Mutational analysis of a minibinder against an archaeal integrase

The binder covered a largely helical surface of an integrase family protein from Euryarchaeota, where exposed tyrosine and isoleucine side chains lay beside a region rich in arginine and lysine. It was a 65-residue minibinder with three helices. All structures and effects on binding described here were computed, and none was measured.

Target sequence: MTWEYQLTTTNENENTKNTQYKWDLGLKYHETKDKLIKEIENLKNKEILYKNDIKRLAYLIILLTQLRNGCRIGEAITAIVGFCSNIDRINWEYPIIAVKVEKRKDNHFREIILPKYIKKHDLEIIKNFILNLKDEYEKEENKEKAHKKIISKISMWAKRNLGINTHSLRYAYITYKAEKQRPAQIIAKITGHKNLDMIVDYTQTQLARKELLNEEDD

Starting binder sequence: NEDEEEDAEDLDELESLTVEMIILMQKRGVSAKKIDAMLEVVYEAEDDPDLRKELIKLFKEILAQ

At the start, the binder's first helix ran from the target's Lys103, Arg104 and Lys105 across Arg170, Tyr171, Ile174 and Thr175. Its second helix met the target's Arg72, Lys103, Asn165 and His167. Each trial was made on, and compared with, the best design up to that point, called the working design. Mutated positions always belong to the binder.

1. The first trial changed glutamate 9 to aspartate in the first helix, where the glutamate only grazed the target's Asn195. Predicted binding was essentially unchanged, and the mutation was not kept. Asp9 made no lasting contact, and the binder shifted on the target. This peripheral side chain apparently had little to lose by being shortened.

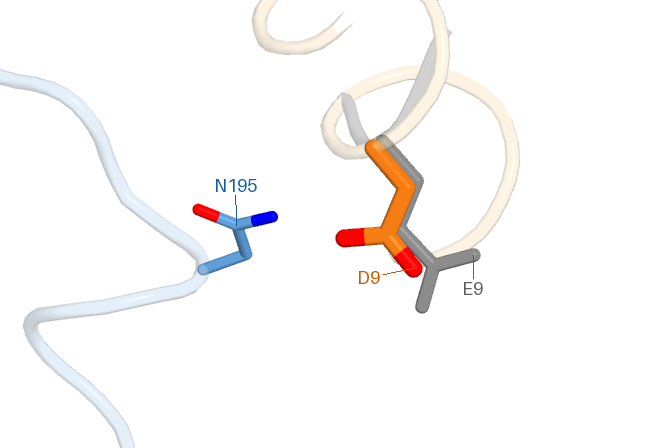
Glutamate 9 to aspartate near the target's Asn195, with the old side chain in gray, the new one in orange and target residues in blue. Here and below, any dashes link polar atoms that lie close in one sampled model; the text counts only contacts that most of the models share.

2. Aspartate 12 to asparagine removed a charge from the first helix. The aspartate had formed a salt bridge with the target's Arg104 and rested against His193. Predicted affinity stayed about level, so the starting sequence remained the working design. In a shifted pose, Asn12 hydrogen-bonded to Arg104, suggesting that a neutral polar partner could serve this arginine about as well.

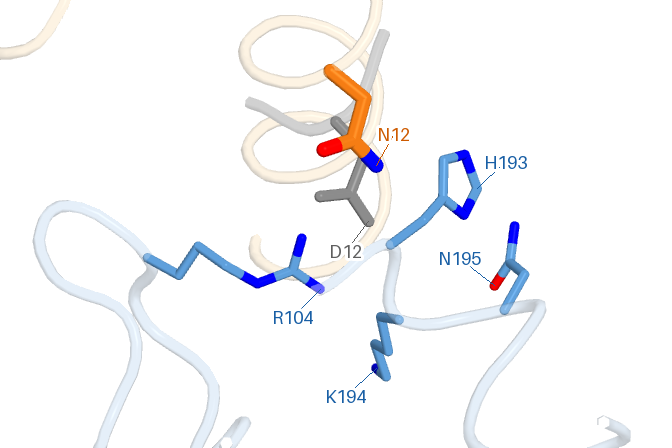
Aspartate 12 to asparagine, with the target's Arg104, His193, Lys194 and Asn195.

3. In the second helix, glutamate 46 to glutamine replaced a residue that paired with the target's Arg72 and packed against Lys103. Computed binding went down, and the glutamate was retained. Gln46 still touched Lys103, but its salt bridge to Arg72 had become a hydrogen bond. Since the two side chains are similar in size, the charge itself probably mattered in this basic patch.

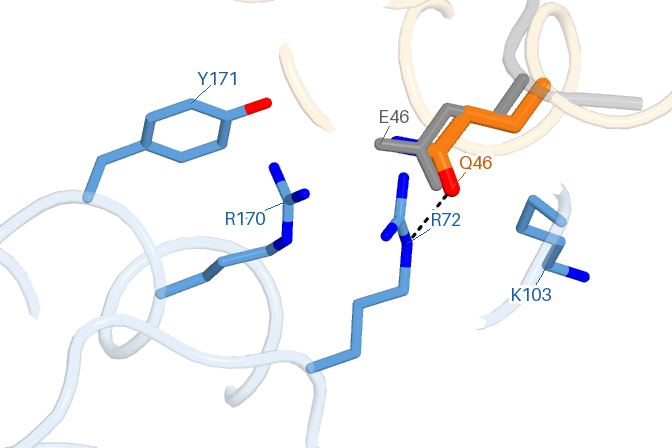
Glutamate 46 to glutamine, with the target's Arg72, Lys103, Arg170 and Tyr171.

4. Leucine 58 to lysine altered a third-helix position that had no stable contact with the target. The variant was more likely to bind, by the model, and became the working design. The lysine made no stable contact in this structure either, so the contacts did not explain the gain.

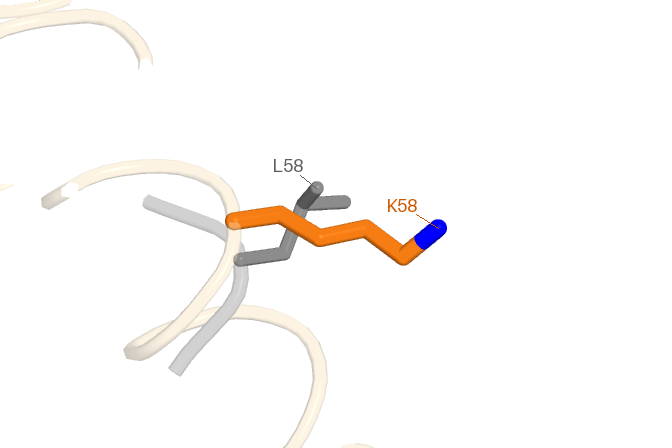
Leucine 58 to lysine, with no target residue near enough to be drawn.

5. This trial combined glutamate 9 to glutamine, glutamate 15 to aspartate, isoleucine 23 to valine and aspartate 47 to glutamate. Glu9 was clear of the target, while Glu15 bridged to its Arg170 and lay against Tyr171 and Ile174. Ile23 touched the target's Thr175 and Glu179, and Asp47 paired with its Lys103. Predicted binding was weaker, and the set was dropped. Gln9 remained free, and Glu47 added a salt bridge to the target's Lys148. Asp15 kept Arg170 and hydrogen-bonded to Tyr171 but lost Ile174, while Val23 no longer held any contact. The shorter side chains at 15 and 23 may have cost packing, although their effects could not be separated from the rest.

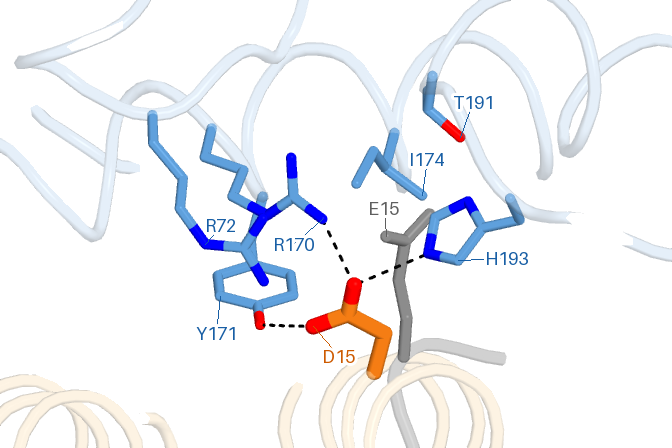
Glutamate 15 to aspartate, with the target's Arg72, Arg170, Tyr171, Ile174, Thr191 and His193.

6. Leucine 11 to glutamate and threonine 18 to isoleucine, in the first helix, were joined by lysine 33 to glutamate and lysine 34 to glutamate in the second. Leu11 had rested on the target's Arg104 and Thr18 on its Tyr171; Lys33 brushed the target's Tyr21, and Lys34 made no regular contact. Predicted affinity fell sharply, and the working design stood. The variant could not be placed reliably on the target, leaving no new contacts to interpret. Disturbed packing or the large shift toward negative charge could have contributed, but no single mutation could be blamed.

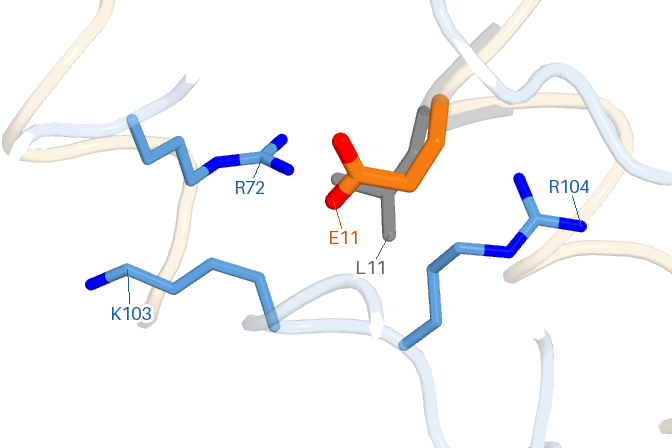
Leucine 11 to glutamate, with the variant overlaid on the earlier pose beside the target's Arg72, Lys103 and Arg104.

7. Tyrosine 43 to aspartate replaced a second-helix ring that was only lightly in contact with the target's Lys103 and His167. The predicted effect was positive, and the mutation was carried forward. Asp43 had no persistent partner, but elsewhere the binder's Glu20 gained a salt bridge to the target's Lys189, Ile23 met Ile186, and Leu24 met Lys194. Removing a bulky, little-used ring may have let the binder settle differently, and an acid plausibly suited the basic surroundings.

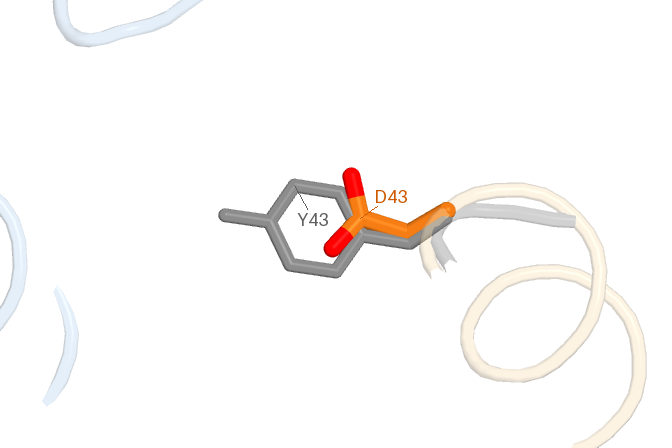
Tyrosine 43 to aspartate, with the old binder overlaid on the new pose and no target residue close enough to show.

8. Threonine 18 to isoleucine was next combined with methionine 38 to phenylalanine, lysine 58 to isoleucine and phenylalanine 59 to tyrosine. Thr18 lay on the target's Tyr171 and Met38 on Thr203, while Lys58 by now packed against the target's Tyr202 and Phe59 against Ile199. Computed binding went down steeply, and all were discarded. Ile18 still touched Tyr171, but the other new residues lost their hold as the pose moved. The binder's Asp43 gained a hydrogen bond to the target's His167, whereas its Leu24, Met25 and Arg28 lost contacts with Lys194, Leu196 and Gly192, respectively. The set probably disrupted the fit along this side of the site, though the responsible mutation was not isolated.

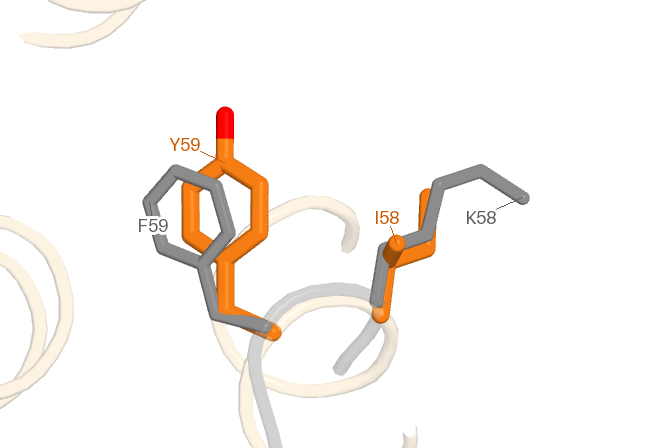
Lysine 58 to isoleucine and phenylalanine 59 to tyrosine, with the old binder overlaid on the new pose and no target residue within drawing range.

9. Arginine 28 to glutamine changed a first-helix residue that hydrogen-bonded to the backbone of the target's Ile190 and Gly192 and packed against Leu196. The variant was less likely to bind, by the model, and was set aside. Gln28 kept only the packing, and the binder's Leu24, Leu63 and Gln65 all lost contact with the target's Lys194. In this sequence context, the shorter side chain apparently failed to replace the arginine's attachment to the backbone.

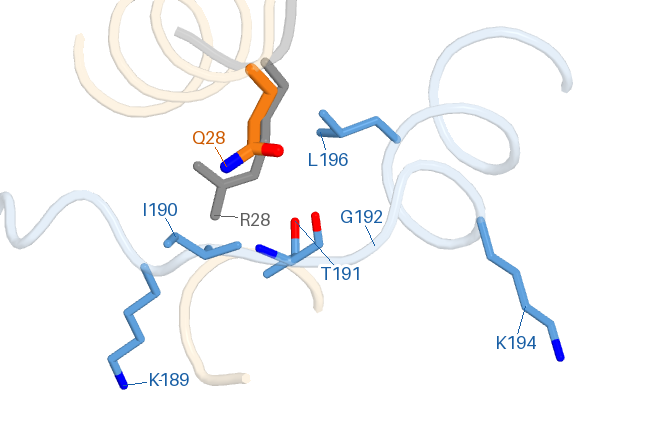
Arginine 28 to glutamine, with the target's Lys189 to Gly192, Lys194 and Leu196.

10. Glutamate 20 to phenylalanine put an aromatic ring in place of the first-helix acid paired with the target's Lys189. Predicted affinity fell, so Glu20 stayed. Phe20 packed against the target's Ile186, Ile187 and Ile190, but the pose shifted: the binder's Ile23 left Ile186, and Leu24 left Ile190 and Lys194. The large ring seemed to gain its contacts at its neighbors' expense, besides giving up the salt bridge.

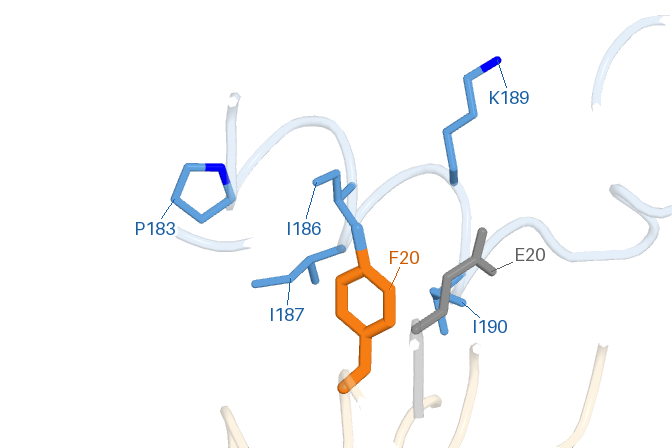
Glutamate 20 to phenylalanine, with the target's Pro183, Ile186, Ile187, Lys189 and Ile190.

11. Valine 19 to alanine shortened a first-helix side chain seated against the target's Tyr171, Ile174 and Thr175. Predicted binding was stronger, and this became the working design. Ala19 only skimmed those residues. However, the binder's Ala32 reached the target's Leu25, Asp43 hydrogen-bonded to His167, and Glu46 gained a salt bridge to Arg170. Contacts from the binder's Glu20, Leu24 and Lys27 to the target's Lys189, Lys194 and Ile190 were lost. The smaller residue may have allowed a seating that favored the second helix.

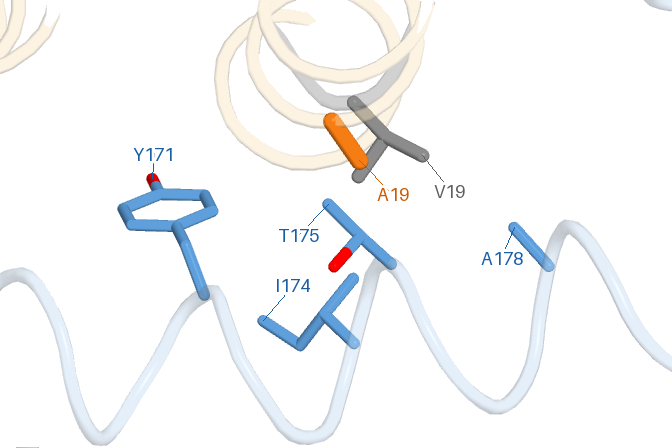
Valine 19 to alanine, with the target's Tyr171, Ile174, Thr175 and Ala178.

12. Glutamate 20 to leucine, arginine 28 to glutamine, lysine 33 to glutamate and leucine 63 to glutamine were introduced together. Glu20 now lacked a stable partner, and Arg28 bonded to the backbone of the target's Ile190 and touched Leu196. Lys33 and Leu63 grazed the target's Leu25 and Lys189, respectively. Computed binding went up, and the whole set was adopted. Leu20 packed against the target's Arg182 and Ile190, while Gln28 lay against His193 and Leu196 and hydrogen-bonded to the Lys194 backbone. Glu33 and Gln63 remained marginal. The binder's Glu15, Ala19 and Ile23 gained packing on the target's Arg170, Ile174 and Thr191, though Lys34 and Glu46 lost Val200 and Lys103. A closer first-helix fit was a plausible cause, but credit could not be divided. Unlike in trial 9, Gln28 found a backbone partner, suggesting that its value depended on context.

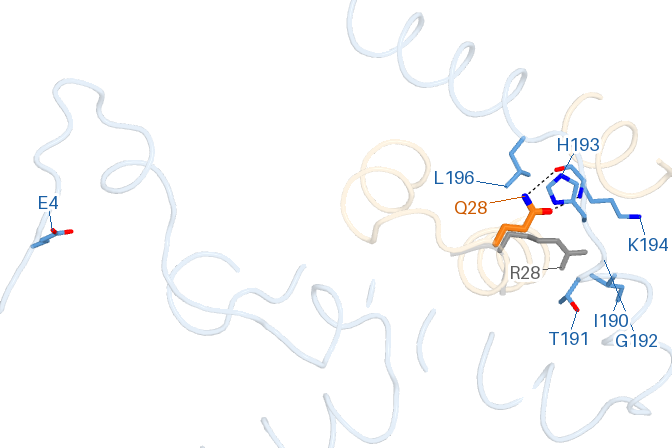
Arginine 28 to glutamine, with the target's Glu4, Ile190 to Lys194, and Leu196.

13. Glutamate 15 to serine altered the first-helix residue that formed a salt bridge with the target's Arg170 and packed against both it and Ile174. The predicted effect was strongly negative, and the glutamate was kept. Ser15 offered only a hydrogen bond to Arg170. Salt bridges from the binder's Lys27 to the target's Glu179 and from Glu46 to Arg170 also disappeared, although Lys34 and Glu46 regained their earlier packing. Together with the aspartate variant in trial 5, this suggested a need for both charge and reach.

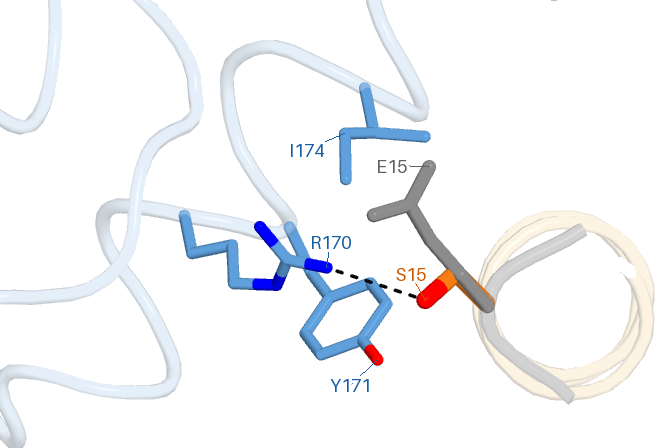
Glutamate 15 to serine, with the target's Arg170, Tyr171 and Ile174.

14. Glutamine 26 to arginine lengthened a first-helix side chain that just reached the target's Leu27. The variant was less likely to bind, by the model, and was not retained. Arg26 made only glancing contact with the target's Leu27, Lys28 and Thr175. The binder's Leu24, Lys27 and Lys34 gained packing, but Glu15, Ala19 and Leu20 lost theirs on the target's Arg170, Ile174 and Ile190. Extra bulk and a positive charge near the target's Lys28 may have unsettled the helix.

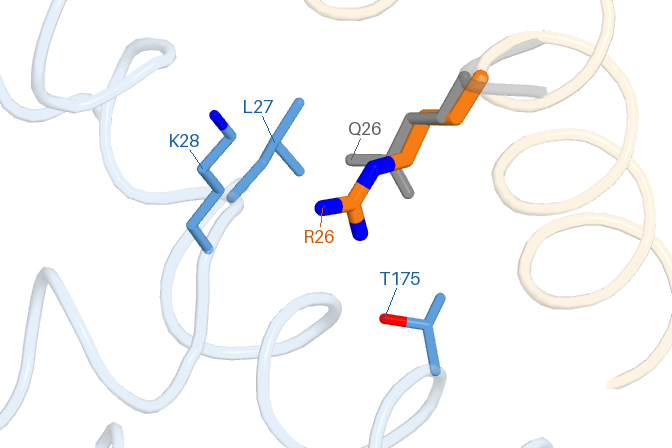
Glutamine 26 to arginine, with the target's Leu27, Lys28 and Thr175.

15. Glutamine 28 to leucine removed the amide from the residue that bonded to the backbone of the target's Lys194 and lay against His193 and Leu196. Predicted binding was weaker, and Gln28 remained. Leu28 held no consistent contact, and the binder's Glu15, Ala19 and Ile23 lost the packing gained in trial 12. A leucine side chain cannot form hydrogen bonds, which probably left this end of the helix unanchored.

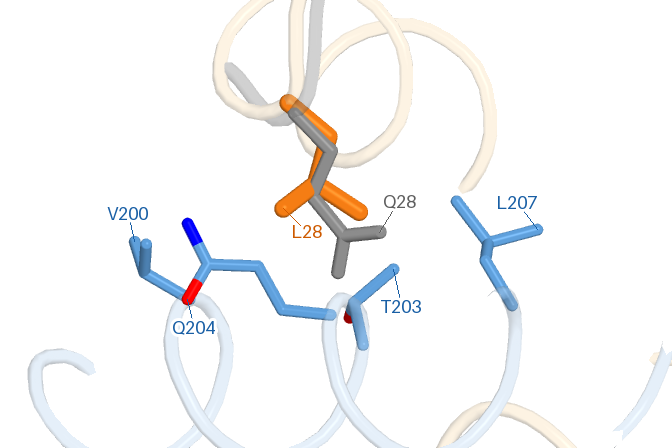
Glutamine 28 to leucine, with the old binder overlaid on the new pose beside the target's Val200, Thr203, Gln204 and Leu207.

The design from trial 12 was the best overall, with a confidently modelled interface and far stronger predicted binding than the start. It carried Ala19, Leu20, Gln28, Glu33, Asp43, Lys58 and Gln63.

Final binder sequence: NEDEEEDAEDLDELESLTALMIILMQKQGVSAEKIDAMLEVVDEAEDDPDLRKELIKKFKEIQAQ

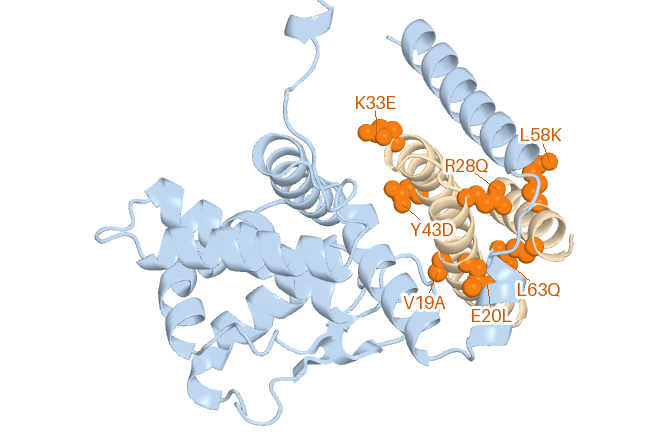
The final complex, with the target in pale blue, the binder in pale orange and side chains that differ from the start as orange spheres.

The predictions favored glutamates at binder positions 15 and 46, facing the target's Arg170 and Arg72, whereas position 12 tolerated a neutral amide beside Arg104. They favored small residues at 19 and 43, namely alanine against the target's Ile174 and aspartate beside His167. Position 28 did best when a polar side chain reached the target's backbone between Ile190 and Lys194, whether through arginine or glutamine depending on context. Leucine at 20 and isoleucine at 23 supplied packing around the target's Ile190 and Thr175, while Met38, Lys58 and Phe59 covered the surface from Met198 to Thr203. Lysine was preferred to leucine at 58, but the other packing residues just named were tested only in combination. The predictions argued against shortening Glu15, neutralizing Glu46, or placing phenylalanine at 20, arginine at 26 or leucine at 28.